# Mutating a minibinder against a bacterial flavin reductase like protein

The target is a bacterial flavin reductase like domain-containing protein.

Target sequence: MNKITAEELNENPFKLIDKDWMLITAEKEGRTNMMTASWGGLGILWGKKVATIYIRRSRFTKGFVDDGDSFSLCVLGEEYRKQLSYCGTASGRNEDKIAASGLTVEHSDFESDGNNFSVPYFAESRLVLVCKKLYAQEMKPECFTKYGKDIPSKMYADDDWHTIYVAEIEQVLVK

Starting binder: MDYNKMNAEELGLAFLEWVMRNDVGYQSPLGHMTDEEMAEFMKQFVKEEGVDPAKAESALKEAQDMMEEFRAKGKKKR

Predicted starting complex, target first:
């Protein structure tokens, strides 16, 4: 895969995230795990190019993202729709989703702030965003404003709140 | 995208994609969507998207079988 700048992306983020989907991919204690996400964001915050992801308390991948300083967002082609549906509805808690999906783990390296990072991603990806975490906050019910007041009861009645992660995009990999 | 023109396998996959877009999975303490949860979500899918109820049982079975096929690959030979 080749590196480009974030400004060279030729993607509509509403299609990229909502339709193409992304695999949130992270490593913990030498194990790589992932989950499919159809919610997220791309933008600018703190003068940095950032990705935003959302992970429920209950997701096995949350422990992987929380444990480390980095993760990747992997976009696959249309031939992988079954694998994406599987990776988004199954948990790696009791199965090896990488083996099940037949995806190939590779690592991308970068240096930042005097530290070396090695971030897992999938070789089958057409686009990879290599991310360094900047901010994490679990959503709080008291933070919903007037027009969002019904979201907690509709989406979080079981207390399975999303955590919001904002991460700097350190590399963009394309085929 | 006319769900009512899809065969059972196509509709089962379309159902799982609907689940993904609505982020409704993972209610089980096991951390994956159970067959029982899939059945409940299929009822919602049929109602909300105007799917022919007569197609629901076969589409649900296809979705459950597809997920189990992947899960079996992930559990083989420990």
């Amino acid at each position: 895969m080749n590196k480009i700048t974030a400004e060279e992306l030729n993607e509509n983020p509403f299609k990229l995230i909502d339709k193409d989907w992304m695999l949130i991919t992270a490593e913990k204690e030498g194990r790589t795990n992932m989950m499919t996400a159809s919610w997220g964001g791309l933008g600018i915050l703190w003068g940095k190019k950032v990705a935003t992801i959302y992970i429920r308390r209950s997701r096995f991948t949350k422990g992987f993202v929380d444990d480390g300083d980095s993760f990747s967002l992997c976009v696959l082609g249309e031939e992988y729709r079954k694998q994406l549906s599987y990776c988004g509805t199954a948990s790696g808690r009791n199965e090896d989703k990488i083996a099940a999906s037949g995806l190939t783990v590779e690592h991308s390296d970068f240096e930042s702030d005097g530290n070396n990072f090695s971030v897992p991603y999938f070789a089958e990806s057409r686009l990879v965003l290599v991310c360094k975490k900047l901010y994490a906050q679990e959503m709080k019910p008291e933070c919903f404003t007037k027009y969002g007041k019904d979201i907690p009861s509709k989406m979080y009645a079981d207390d399975d709140w999303h955590t919001i992660y904002v991460a700097e995009i350190e590399q963009v990999l394309v085929k | 995208m006319d769900y009512n023109k899809m065969n059972a396998e196509e509709l089962g996959l379309a159902f799982l994609e609907w689940v993904m877009r609505n982020d409704v999975g993972y209610q089980s303490p096991l951390g994956h969507m159970t067959d029982e949860e899939m059945a409940e979500f299929m009822k919602q899918f049929v109602k909300e998207e105007g799917v022919d109820p007569a197609k629901a049982e076969s589409a649900l079975k296809e979705a459950q079988d597809m997920m189990e096929e992947f899960r079996a690959k992930g559990k083989k030979k420990r």

All structures and binding effects described here are computed, not measured.

## 1. Y26H

Y26 sits in a binder loop and rests against the target's R59. Computed against the starting design, Y26H comes out positive for binding and becomes the parent sequence. H26 hydrogen bonds to target R56 and D158 and also touches D160. Histidine can both donate and accept hydrogen bonds, which probably suits this patch of mixed charge.

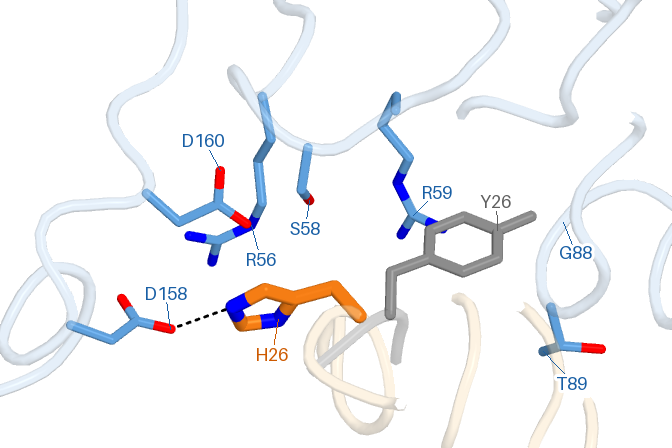
Y26H near target R56, R59, D158 and D160, with the old side chain gray, the new one orange and target residues blue. Each close-up shows one of several predicted models, with close polar atoms joined by dashes; a bond that most other predictions lack is treated as absent in the text.

## 2. M67R

M67, on the binder's third helix, lies against target Y86. Scoring M67R suggests poorer binding, so methionine stays. The arginine finds no lasting partner, and binder G74 loses its backbone hydrogen bond to target D96. A flexible, nonpolar side chain is likely a better cover for the tyrosine ring than a charged one that prefers water.

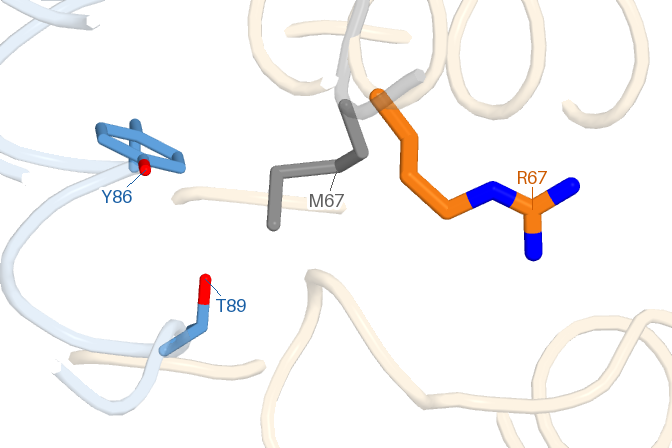
M67R with target Y86 and T89.

## 3. M20D

M20, on the binder's first helix, nestles among target W21, T36, S38, G88 and T89. With M20D, the modelled complex seems more loosely bound than the parent's, and the mutation is dropped. Aspartate reaches only W21 and G88. It probably underfills the site while placing a charge where shedding water is costly.

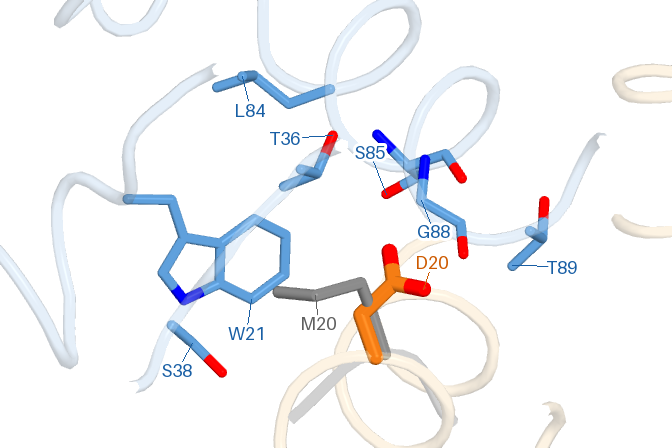
M20D among target W21, T36, S38, G88 and T89.

## 4. R21Y and F70Y

Binder R21, on the first helix, makes a backbone hydrogen bond to target W39. F70, on the third, contacts target K82, Q83, Y86 and S101. Once R21Y and F70Y are in the sequence, predicted affinity is lower, and neither is kept.

Y21 retains the backbone bond, hydrogen bonds to target D18 and touches S38, while Y70 has the same neighbors as before. These contacts don't explain the decline, and either mutation could be responsible.

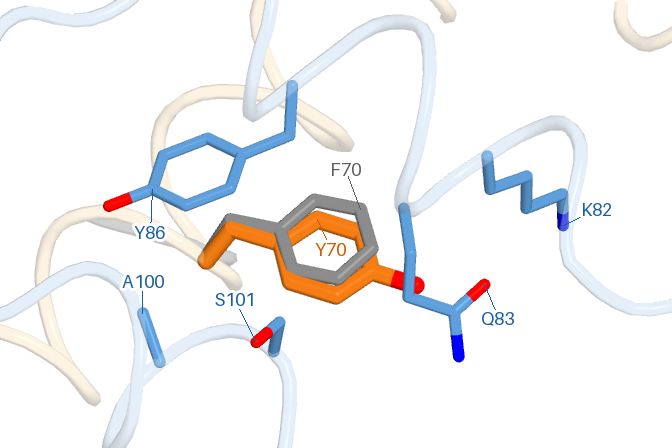
F70Y with target K82, Q83, Y86, A100 and S101.

## 5. L30D and F70V

Binder loop residue L30 hydrogen bonds through its backbone to target N94, and F70 still lies against target K82, Q83, Y86 and S101. Applied together, L30D and F70V yield a predicted tighter binder, and both enter the parent sequence.

D30 forms a salt bridge with target R93, and V70 settles against K82, Y86 and A100. Binder H32 also gains a hydrogen bond to the backbone of target S91. The new charge pair and the more compact side chain are both plausible contributors, but this candidate cannot separate them.

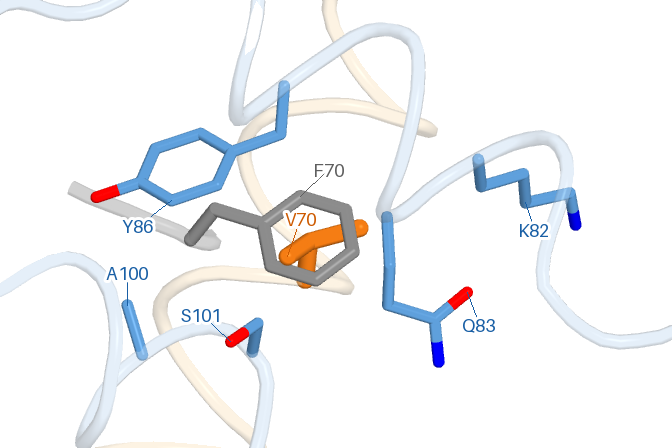
F70V with target K82, Q83, Y86, A100 and S101.

## 6. E17L

E17, on the binder's first helix, leans on target W21 and forms a salt bridge with R81. E17L appears strongly detrimental to predicted binding and is discarded. Leucine still touches W21 but cannot pair with the arginine. Since the other contacts hold, the missing salt bridge is the likeliest cause.

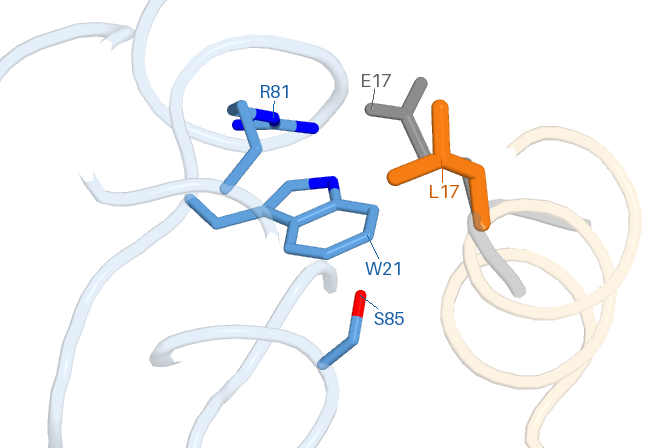
E17L with target W21, R81 and S85.

## 7. E69D

E69, on the binder's third helix, makes a salt bridge with target K82. Computed against the parent sequence, E69D is essentially flat for binding, and the parent stands. The shorter aspartate no longer holds on to the target. This bridge apparently adds little, perhaps because water competes well for a flexible lysine.

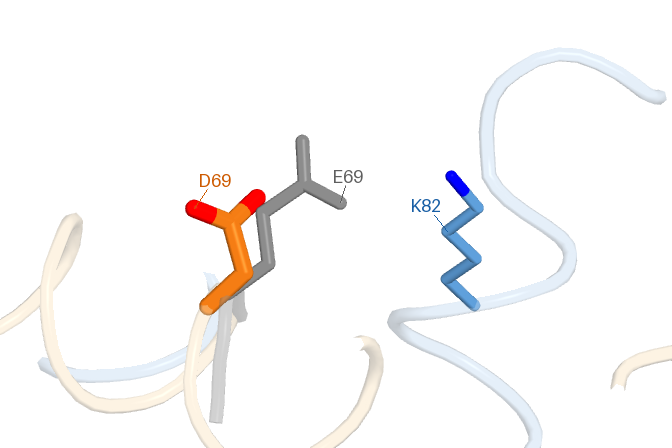
E69D with target K82.

## 8. D23M

Binder loop residue D23 touches target W39 and pairs with R56. Scoring D23M suggests roughly unchanged binding, so it is not adopted. Methionine has no persistent contact, and binder M20 and R21 lose backbone hydrogen bonds to the target. Meanwhile, binder Q27 picks up target R59 and T89, and binder E17 lies closer against target R81. These gains may offset the losses.

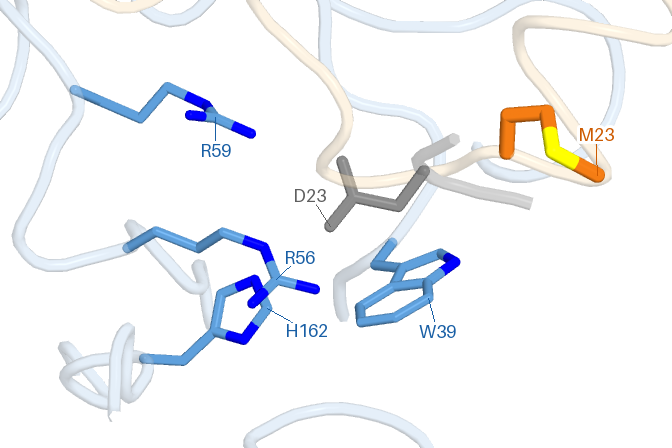
D23M with target W39, R56, R59 and H162.

## 9. H32I

H32, in the binder loop, lies along target A90, S91, N94 and E95 and hydrogen bonds to the S91 backbone. With H32I, the complex seems more loosely bound in the prediction, and histidine is retained.

Isoleucine touches only E95, and the salt bridge from binder D30 to target R93 disappears, although binder G31 gains a backbone bond to S91. A branched hydrocarbon is probably a poor match for this polar target loop.

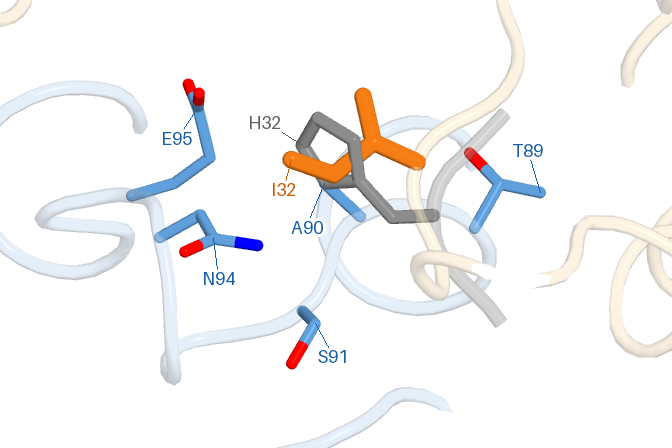
H32I with target A90, S91, N94 and E95.

## 10. H32E

The same binder histidine, set against the target loop from A90 to E95, now becomes glutamate. Once H32E is in the sequence, predicted affinity is much lower than the parent's, so H32 stays.

E32 touches S91 and hydrogen bonds to N94, but it brings a negative charge close to target E95. Both replacements give up histidine's broad fit, and the added repulsion could explain why this one costs so much.

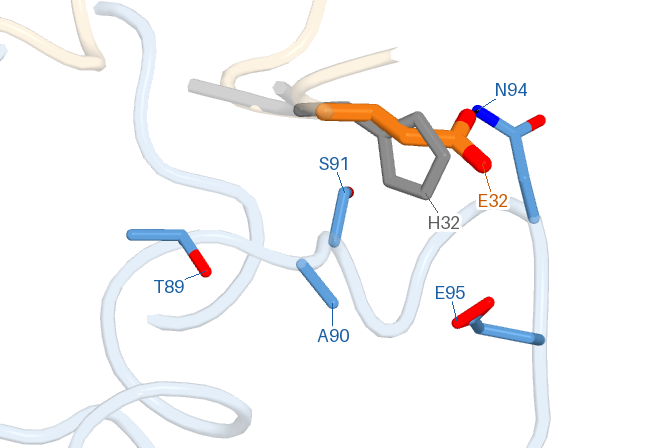
H32E with target A90, S91, N94 and E95.

## 11. V70M

Binder V70 sits against target K82, Y86 and A100. V70M, applied to the parent sequence, yields a looser binder in the model and is set aside. Methionine keeps Y86 but trades K82 and A100 for Q83 and S101, both of which the original phenylalanine also touched. A compact side chain may seat the helix better here.

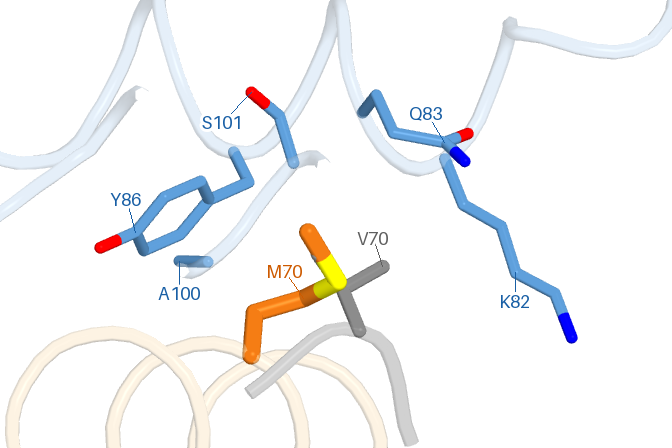
V70M with target K82, Q83, Y86, A100 and S101.

## 12. H26F and R71Y

Binder H26 now rests against target R56. R71, on the binder's third helix, touches target Y86 and forms a salt bridge with E95. Together, H26F and R71Y appear highly detrimental to computed binding, and neither is carried forward.

F26 loses hold of the target, while Y71 merely touches E95, and binder H32 comes away from target S91. Each mutation removes polar chemistry beside charged target residues, which may be the problem, but their shares of the loss are unknown.

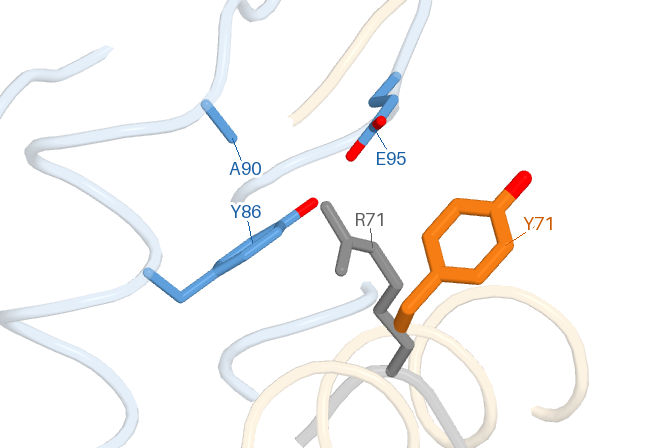
R71Y with target Y86, A90 and E95.

## 13. V24G

V24 is in the binder loop and has no consistent contact with the target. Computed against the parent sequence, V24G is positive for binding and joins it.

Glycine only grazes target G88 and T89, but new backbone hydrogen bonds form further along, from binder P29 and G31 to target S91 and from binder D30 to target N94. Binder H32 lets go of S91, and binder R71 loses its bridge to target E95. Glycine permits backbone angles that valine disfavors, so the gain likely comes from the loop settling differently.

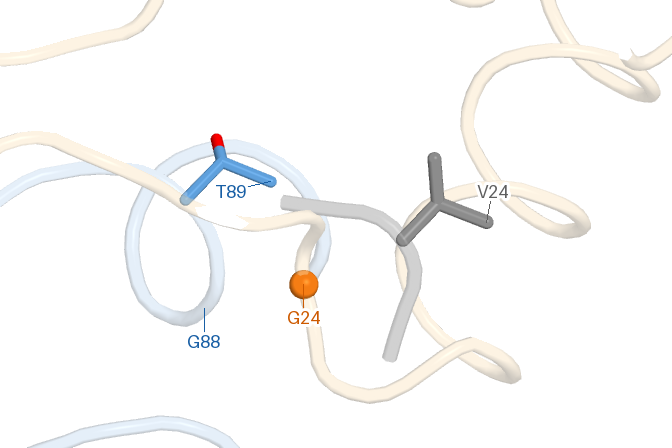
V24G near target G88 and T89, with the old binder laid onto the new pose.

## 14. R21K and V70L

Binder R21 lies against target W21, near the like-charged K19, with its backbone bonded to W39. Binder V70 contacts target K82, Q83, Y86 and A100. Scoring R21K with V70L suggests poorer binding, and the parent sequence is unchanged.

K21 remains close to K19 and loses the W39 bond, while L70 no longer touches A100. The result fits a preference for something small at position 70, but the lysine could equally be the cause.

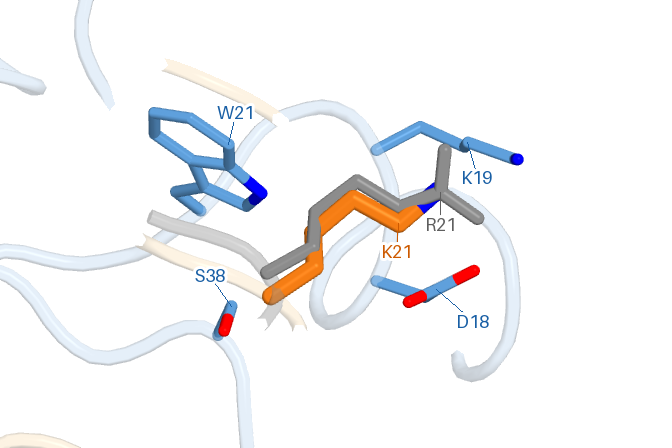
R21K with target D18, K19, W21 and S38.

## 15. Q27I

Q27, in the binder loop, touches target R59 and T89 and hydrogen bonds to the G88 backbone. With Q27I, the modelled complex seems about as tightly bound, and glutamine stays.

Isoleucine gives up the hydrogen bond but extends its contact to target A90 and S91, while binder D23 loses target W39 and its bridge to R59. The wider nonpolar contact may roughly repay these losses.

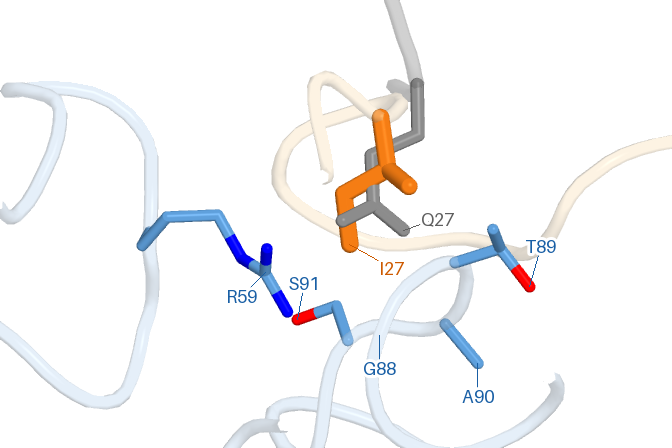
Q27I with target R59, G88, T89, A90 and S91.

## 16. P29E

Binder loop residue P29 rests on target S58 and makes a backbone hydrogen bond to S91. Once P29E is in the sequence, expected affinity is far lower, so proline is kept.

Glutamate makes no stable contact, and the loop's other interactions are rearranged. Binder D23 loses its salt bridges to target R56 and R59, while new backbone bonds form to target R56 and H162. Since D23M was tolerated earlier, the lost bridges are unlikely to be the whole story. Proline's rigid ring probably holds the loop in a shape that fits the target.

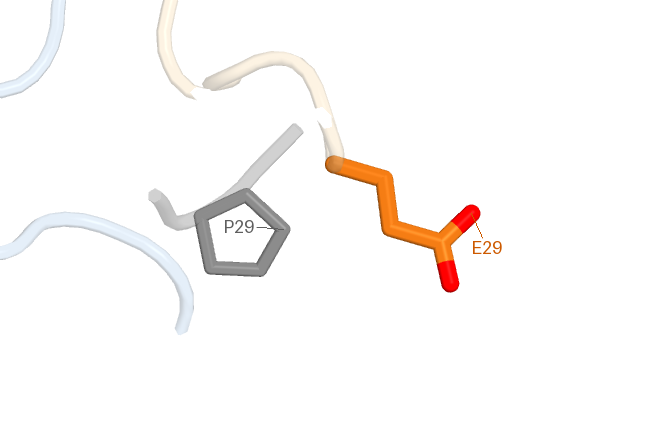
P29E, with the old binder laid onto the new pose and no target residue close enough to draw.

## 17. R21N and G74A

Binder R21 again lies by target W21 and K19 and bonds to W39 through its backbone. G74, on the binder's third helix, just brushes target D96, A99 and A100. R21N and G74A, applied together, yield a predicted looser binder and are not kept.

N21 hydrogen bonds to target W21 and removes the like-charge pairing, but loses the W39 bond. A74 makes firmer contact with A99 and A100. The lost bond or crowding from the added methyl could be responsible, though neither mutation is tested alone.

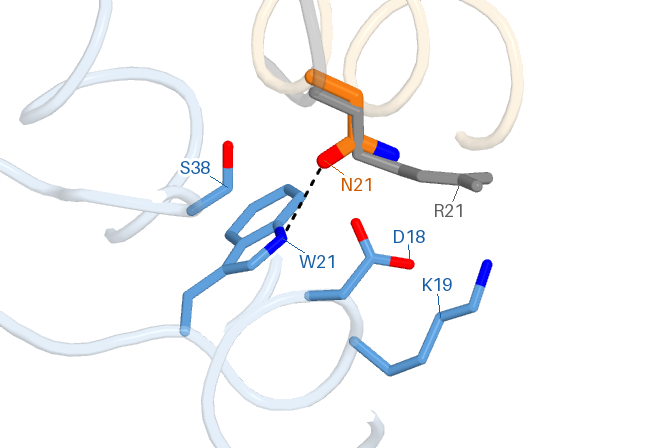
R21N with target D18, K19, W21 and S38.

## The best design and what the target wants

The best design is candidate 13, which carries V24G, Y26H, L30D and F70V. It is predicted to bind far better than the starting design, with a confidently modelled interface.

Final sequence: MDYNKMNAEELGLAFLEWVMRNDGGHQSPDGHMTDEEMAEFMKQFVKEEGVDPAKAESALKEAQDMMEEVRAKGKKKR

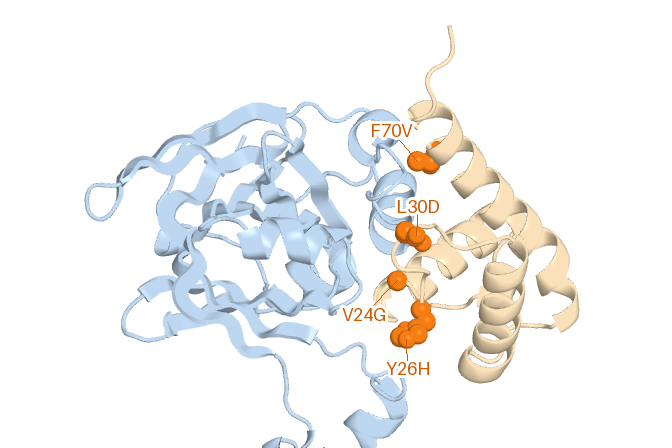
The final complex, with the target pale blue, the binder pale orange and side chains that differ from the start as orange spheres.

On the binder's first helix, the predictions favor an acidic residue at 17 to pair with target R81, and a long nonpolar side chain at 20 to fill the site beside target W21. Arginine is the safest choice at 21, although it is only ever replaced alongside another mutation.

In the binder loop, they favor glycine at 24 and proline at 29, apparently to lay the backbone along target S91 and N94. Histidine is preferred at 32, and it beats tyrosine at 26, even though H26 is not among the final design's main contacts. Aspartate at 30, beside target R93, is supported only in combination with V70.

On the binder's third helix, they favor methionine at 67 and compact valine at 70, both against target Y86. Binder positions 23, 27 and 69 each tolerate the substitution tried, so a salt bridge or hydrogen bond in a model is not necessarily an important one.

The changes to avoid, by these predictions, are removing the acid at 17, replacing the proline at 29, putting a negative charge at 32 next to target E95, and introducing charge at 20 or 67. Enlarging V70 and making both 26 and 71 bulky aromatics are also disfavored.